User: The target is NrdH-redoxin from Tumebacillus: MKPFQITLYTKDGCTLCEKVKPILARVGQTYPLQVEEFDITTDQAVYAKYWDKIPVLAIDGEEAFVSKIAEHWLRRYLEEKKQTRAD

The starting antibody Fv is: VH: QVQLVQSGAEVKKPGSSVKVSCKASGGSFSQSFYSWVRQAPGQGLEYLGWILPEKDATKYNEKFKGRVTITADKSTSTAYMELSSLRSEDTAVYYCARTDIDDEYPIELREYWGQGTMVTVSS VL: DVVMTQSPLSLPVTLGQPASISCRSSQSLDGFNGVNFLYWFQQRPGQSPRRLIYKASNRDSGVPDRFSGSGSGTDFTLKISRVEAEDVGVYYCMQTIYGPPTFGQGTKLEIK

Backbone model:
């Protein structure tokens, strides 16, 4: 199965963003993930969009989670997407 | 029509500081990004940082962190860049730029540039 | 820092002919949803820089349609389909996905 392409939108000092990283590590034991972090302060348009919404998790190009991310929500999302990919 | 007018040329001694102003007219000052970019004579462009006055948010190029301070005065619609501990390699034209961002990514509205401010650092 | 390498550094072009400028990044600039965080700027002699292209291929307002940007990942191209006298100047690419924004070294376009 191809890895899910994950972008974690974050910045330095984002405590909630740091809590997402262990979730991604644990979920990565079950689902193949390729995770990249995007520092929103590097691009003005991205900063304008997300400054009050991080952490944001984009999965295969879709905004899957905004501000709140729980492990069981992510697992459910990926399982549902796994079925769509099989179609 | 948006215009950015920068303060005049400056000649400085090594070790001193310079503060360049960028006065904006037209549009909403607080809701736009103001960036600072410099260009040494005959050289390319180098990014210093930005401010978003509405959020009082700043980001600096780490090369200059500790020497550069970017601020804004909403009451006069003016952005500022101050560079301290000047060295001869800081001799450059300093530009301010304003970037207007829409709500829809990836569409970016127009970008505006000041006329530049020559800062010469010589002994 | 991400290194942006432009080619050629000097580009003499006959008036009315096409021109092509290459920009290569040391890291992929492909971001969210296939968006590439790459910009092109023009600086005419004695003037401030002017944004031409944002996010690899989008022309800024007021930029003539003879300018086009393309590319993805690490390799990007600015094309001018028919060079005019007013196109003389230096062209810079810039990335905004990693660390501080960084510029290429510039390509000087001249009419020969």
């Amino acid at each position: 199965m191809k890895p899910f392409q994950i972008t974690l939108y974050t910045k330095d000092g984002c405590t909630l963003c740091e809590k997402v990283k262990p979730i991604l590590a644990r979920v990565g034991q079950t689902y193949p993930l390729q995770v990249e972090e995007f520092d929103i302060t590097t691009d003005q348009a991205v900063y304008a969009k997300y400054w009050d919404k991080i952490p944001v998790l984009a999965i295969d190009g879709e905004e899957a989670f905004v501000s709140k991310i729980a492990e069981h929500w992510l697992r459910r999302y990926l399982e549902e997407k796994k079925q769509t990919r099989a179609d | 029509q948006v215009q950015l007018v920068q303060s005049g040329a400056e000649v400085k001694k090594p070790g001193s500081s310079v503060k360049v102003s960028c006065k904006a007219s037209g549009g909403s000052f607080s809701q736009s990004f103001y960036s600072w970019v410099r260009q040494a004579p005959g050289q390319g462009l180098e990014y210093l940082g930005w401010i978003l006055p509405e959020k009082d948010a700043t980001k600096y190029n780490e090369k200059f962190k500790g020497r550069v301070t970017i601020t804004a005065d909403k009451s006069t619609s003016t952005a500022y860049m101050e560079l301290s501990s000047l060295r001869s390699e800081d001799t450059a034209v300093y530009y301010c730029a304003r970037t207007d961002i829409d709500d829809e990514y990836p569409i970016e509205l127009r970008e505006y540039w000041g006329q530049g401010t020559m800062v010469t650092v010589s002994s | 820092d991400v290194v942006m390498t432009q080619s050629p550094l000097s580009l003499p072009v006959t008036l009315g002919q096409p021109a092509s400028i290459s920009c290569r990044s040391s890291q992929s600039l492909d971001g969210f949803n296939g968006v590439n965080f790459l910009y092109w700027f023009q600086q005419r002699p004695g003037q401030s820089p002017r944004r031409l292209i944002y996010k690899a291929s989008n022309r800024d307002s007021g930029v003539p349609d003879r300018f086009s940007g393309s590319g993805s990942g690490t390799d990007f191209t600015l094309k001018i389909s028919r060079v005019e006298a007013e196109d003389v100047g230096v062209y810079y690419c810039m990335q905004t996905i990693y660390g501080p924004p960084t510029f290429g070294q510039g390509t000087k376009l001249e009419i020969k």

Where do they meet?

Expert: The modelled site centres on target residues 38 to 51, a largely helical stretch. With each chain numbered sequentially, heavy Ser35, Tyr47 and Thr99 hydrogen-bond to target Gln44, while heavy Phe33, Trp50 and Leu52 gather around target Tyr47. The light chain meets target Phe38, Thr42, Asp43 and nearby residues. All structures and binding effects here are computed and would need testing by experiment.

User: What does light glycine 31 to leucine do?

Expert: It is predicted to diminish binding. This CDR-L1 glycine has no lasting contact, whereas leucine meets target Lys49, but with the antibody docked differently. The starting design remains the reference for comparison.

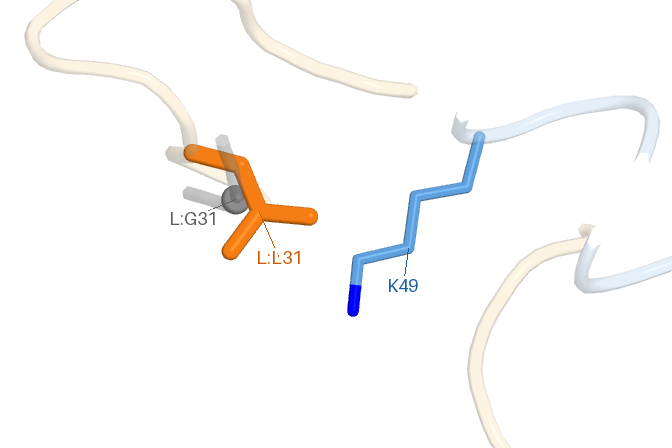
Light glycine 31 to leucine near target Lys49, with the old binder overlaid on the new pose (old side chain gray, new orange, target blue). Each close-up shows one of several predicted models, with close polar atoms joined by dashes; some don't hold up in repeat predictions, and the text doesn't count them.

User: And light threonine 96 to tyrosine?

Expert: It underperforms badly in silico. This CDR-L3 threonine hydrogen-bonds to target Asp43 and, through its backbone, Thr42. The tyrosine variant cannot be placed reliably, perhaps because the ring lacks room.

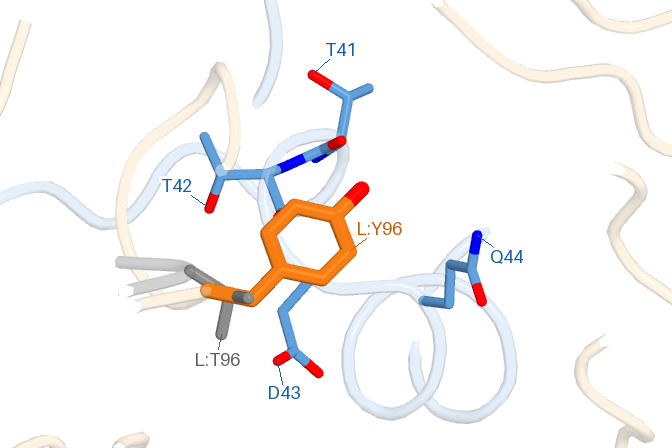
Light threonine 96 to tyrosine, overlaid on the earlier pose, with target Thr41 through Gln44.

User: Light isoleucine 97 to arginine?

Expert: This is predicted to boost binding greatly and becomes the reference. Isoleucine rests against target Phe38, its backbone bonding to Thr42. Arginine loses that bond but keeps Phe38, adding a salt bridge to target Glu36 and a hydrogen bond to the Glu37 backbone. Its long stem probably preserves packing while its charged tip reaches the acidic strand. Light Phe32 also gains target Gln5 and Ile6.

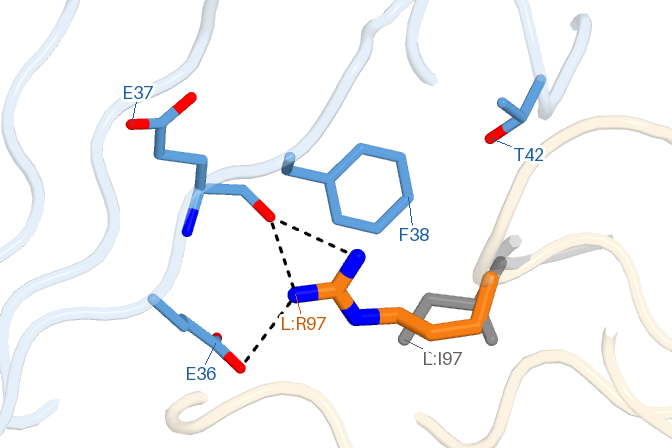
Light isoleucine 97 to arginine, with target Glu36, Glu37, Phe38 and Thr42.

User: What about light phenylalanine 32 to tyrosine?

Expert: The variant is expected to be a weaker binder than the new reference. Phenylalanine lies across target Gln5, Ile6, Gln34 and Glu36, its backbone bonding to Glu36. Tyrosine holds no stable contact, suggesting that the added hydroxyl is hard to accommodate.

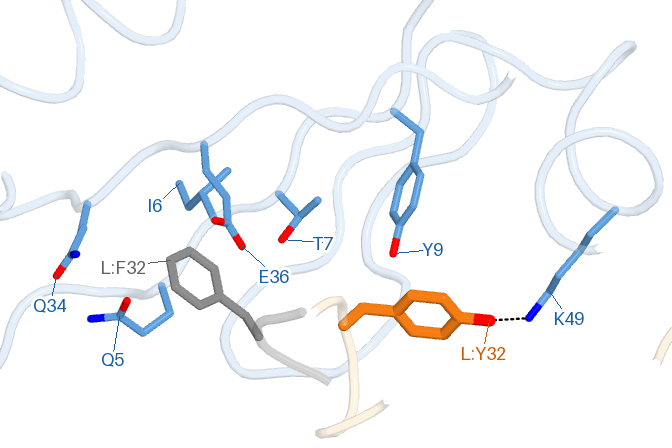
Light phenylalanine 32 to tyrosine, with target residues including Gln5, Ile6, Gln34 and Glu36.

User: Light glycine 99 to aspartate?

Expert: Predicted binding is about the same, so the reference stands. Glycine, in CDR-L3, only grazes target Thr42. Aspartate packs against it but approaches the similarly negative target Asp39, and heavy Tyr47 loses its bond to target Gln44. These effects may cancel.

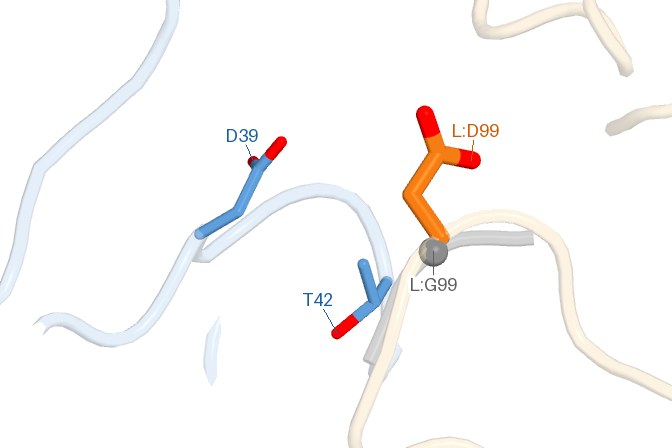
Light glycine 99 to aspartate, with target Asp39 and Thr42.

User: How does light phenylalanine 37 to arginine fare?

Expert: It roughly ties in silico and is not kept. Both side chains reach from CDR-L1 to target Phe38, Asp43 and Val46. Arginine forms a salt bridge to Asp43 as light Lys55 loses its own, so one charge pair seems simply to replace another.

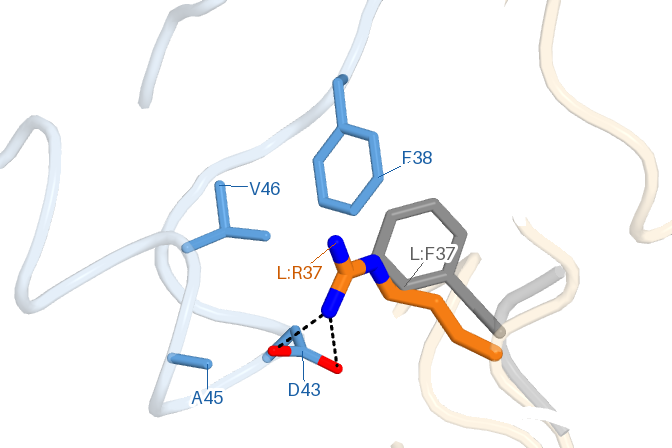
Light phenylalanine 37 to arginine, with target Phe38, Asp43, Ala45 and Val46.

User: Heavy leucine 52 to isoleucine?

Expert: That change is predicted to diminish binding. Either residue touches target Tyr47 from CDR-H2, but heavy Ile101 now loses target Ala45, and heavy Pro106 loses target Lys49. Moving the side chain's branch point may indirectly unsettle CDR-H3.

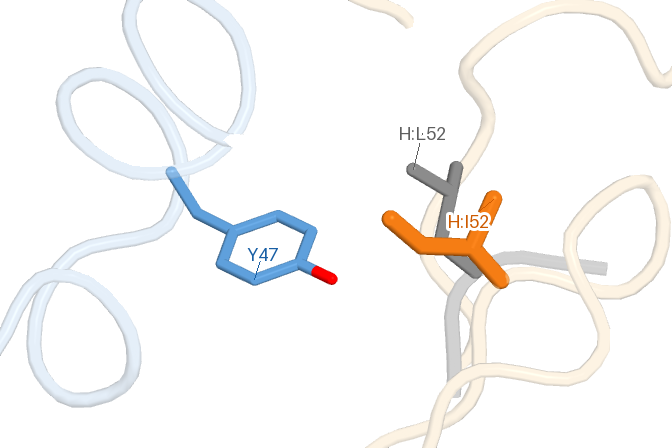
Heavy leucine 52 to isoleucine, with target Tyr47.

User: And heavy proline 106 to leucine?

Expert: Computed binding hardly moves, and proline stays. Proline meets target Lys49, while leucine also covers Ala45 and Val46. Nearby CDR-H3 residues gain contacts too, though light Phe32 loses target Ile6. The contacts do not explain why broader packing brings no benefit.

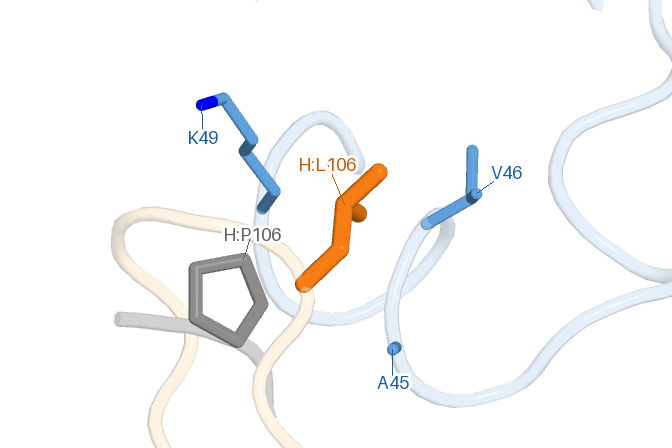
Heavy proline 106 to leucine, with target Ala45, Val46 and Lys49.

User: Light threonine 96 to histidine?

Expert: A much weaker binder is expected. Histidine keeps threonine's bonds to target Thr42 and Asp43 and adds one to the Thr42 backbone. However, heavy Tyr47 loses target Gln44 and light Phe37 loses target Val46, so fitting the ring may disturb its surroundings.

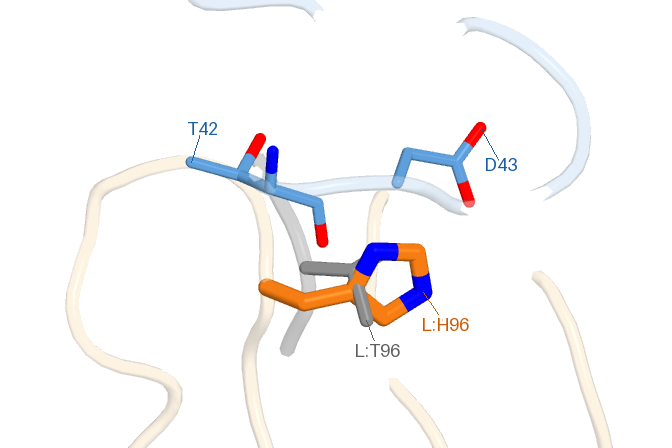
Light threonine 96 to histidine, with target Thr42 and Asp43.

User: What comes of light asparagine 33 to glutamine?

Expert: Predicted binding is essentially unchanged, as is the reference. Asparagine brushes target Tyr9 and Gly61. The longer glutamine settles against Gly61 and bonds to its backbone, but light Phe32 leaves target Gln5 and Ile6, possibly offsetting the gain.

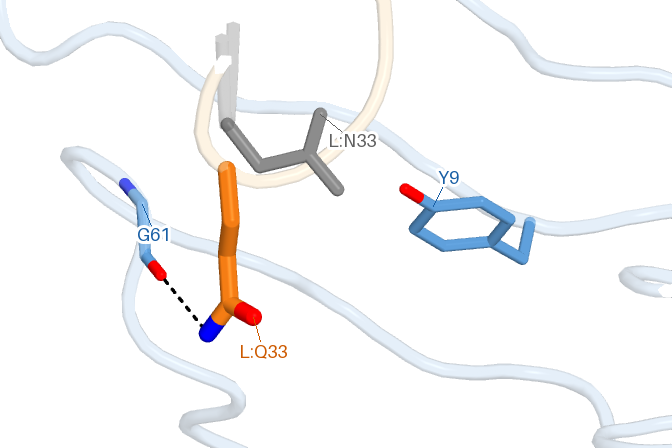
Light asparagine 33 to glutamine, with target Tyr9 and Gly61.

User: Heavy phenylalanine 33 to asparagine?

Expert: It is predicted to diminish binding sharply. The CDR-H1 ring covers target Gln44, Tyr47 and Ala48, and with asparagine no dependable arrangement emerges. A small polar amide probably cannot replace that broad surface.

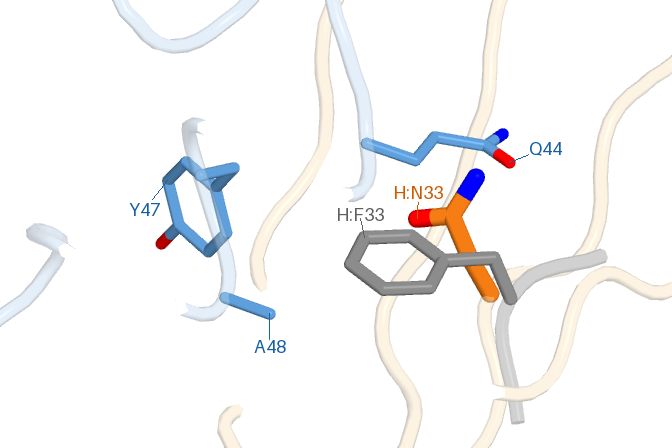
Heavy phenylalanine 33 to asparagine, overlaid on the earlier pose, with target Gln44, Tyr47 and Ala48.

User: And heavy phenylalanine 33 to tryptophan?

Expert: This also underperforms severely in silico. Tryptophan retains target Gln44 and Tyr47 but loses Ala48, while heavy Tyr47 releases target Gln44 and heavy Ile101 leaves target Ala45. Together, these rounds suggest that the site suits phenylalanine's particular size and shape.

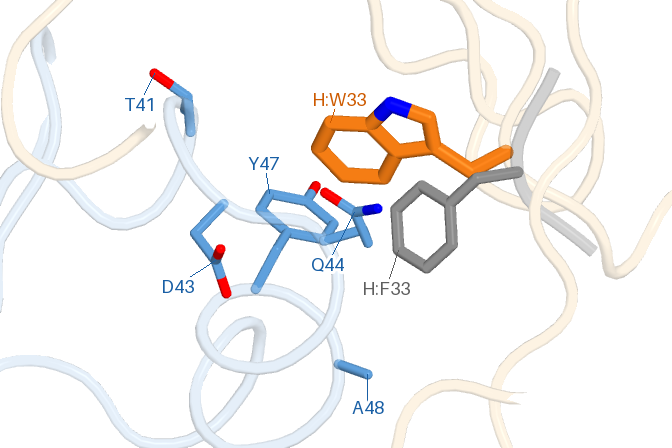
Heavy phenylalanine 33 to tryptophan, with target residues including Gln44, Tyr47 and Ala48.

User: Light threonine 96 to asparagine?

Expert: It is expected to be a far weaker binder. Like histidine, asparagine keeps threonine's contacts and adds a bond to the target Thr42 backbone. The same heavy Tyr47 and light Phe37 contacts disappear, and heavy Pro106 leaves target Lys49. Every replacement tried extends further than threonine, so its compact, branched shape probably matters.

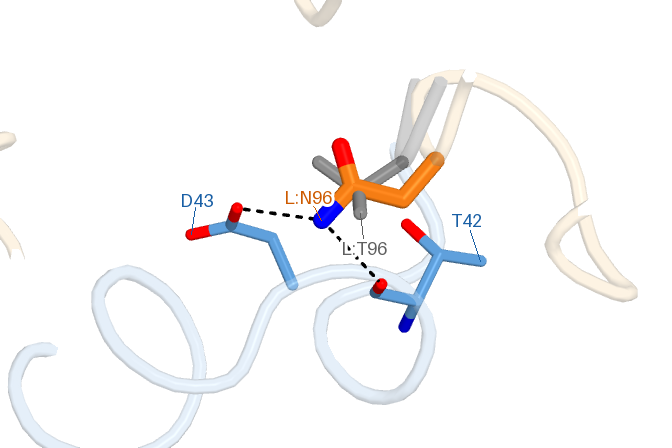
Light threonine 96 to asparagine, with target Thr42 and Asp43.

User: What about heavy serine 35 to leucine?

Expert: It underperforms by a wide margin in silico. This CDR-H1 serine hydrogen-bonds to target Gln44, which leucine only skims. The antibody shifts, and heavy Tyr47 loses its bond to Gln44 too. Nonpolar bulk seems ill suited to this polar cluster.

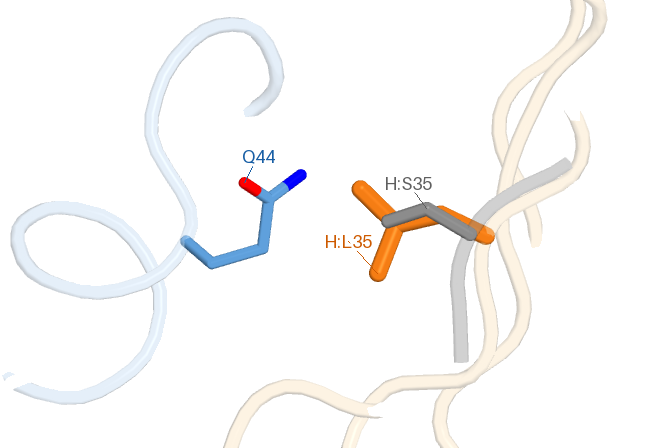
Heavy serine 35 to leucine, with target Gln44.

User: And light glycine 31 to leucine on the current reference?

Expert: Here it is predicted to boost binding and is carried forward. Glycine scarcely reaches target Glu36, whereas leucine nestles against Thr7, Tyr9, Glu36 and Phe38 on the target's strands. Only light Arg97 distinguishes this variant from the first round's, so arginine may hold the antibody where leucine can fill this patch.

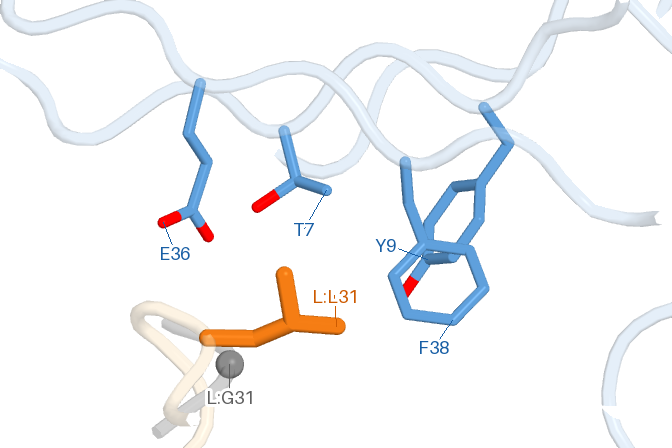
Light glycine 31 to leucine, with target Thr7, Tyr9, Glu36 and Phe38.

User: Light aspartate 30 to leucine?

Expert: It outperforms the reference in silico and replaces it. Both residues make only glancing contact with target Glu36, so contacts do not explain the result. Removing a negative charge near that glutamate might help.

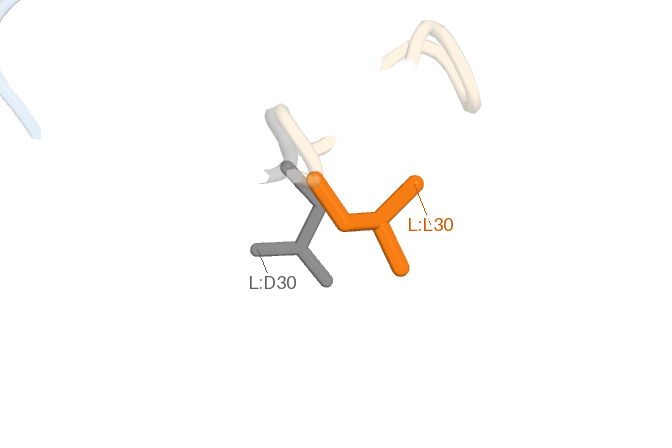
Light aspartate 30 to leucine, with no target residue near enough to draw.

User: Which design ranks highest overall?

Expert: The one with light Leu30, Leu31 and Arg97, expected to be a much stronger binder than the start, with a confidently modelled interface: VH: QVQLVQSGAEVKKPGSSVKVSCKASGGSFSQSFYSWVRQAPGQGLEYLGWILPEKDATKYNEKFKGRVTITADKSTSTAYMELSSLRSEDTAVYYCARTDIDDEYPIELREYWGQGTMVTVSS VL: DVVMTQSPLSLPVTLGQPASISCRSSQSLLLFNGVNFLYWFQQRPGQSPRRLIYKASNRDSGVPDRFSGSGSGTDFTLKISRVEAEDVGVYYCMQTRYGPPTFGQGTKLEIK

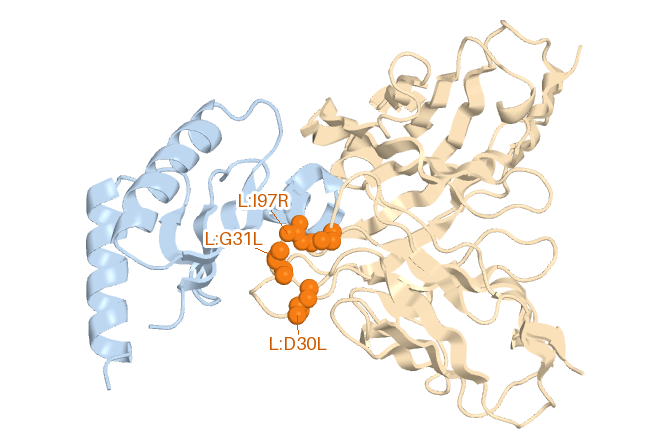
The final complex, with the target pale blue, the binder pale orange and side chains differing from the start as orange spheres.

User: What does this target want from a binder?

Expert: Around the target's helical stretch, the predictions favor a close fit: phenylalanine at heavy 33, leucine at heavy 52, a small hydroxyl at heavy 35 for target Gln44, and compact threonine at light 96 for target Thr42 and Asp43. Along the strands, they favor arginine at light 97 facing target Glu36, phenylalanine at light 32 and, with that arginine present, leucines at light 30 and 31.

They disfavor extra bulk around target Thr42 through Gln44, a small polar residue at heavy 33, and even subtle swaps at heavy 52 or light 32. The changes tried at light 33, 37 and 99 and heavy 106 are tolerated without predicted gain, so any new contact needs weighing against those lost elsewhere.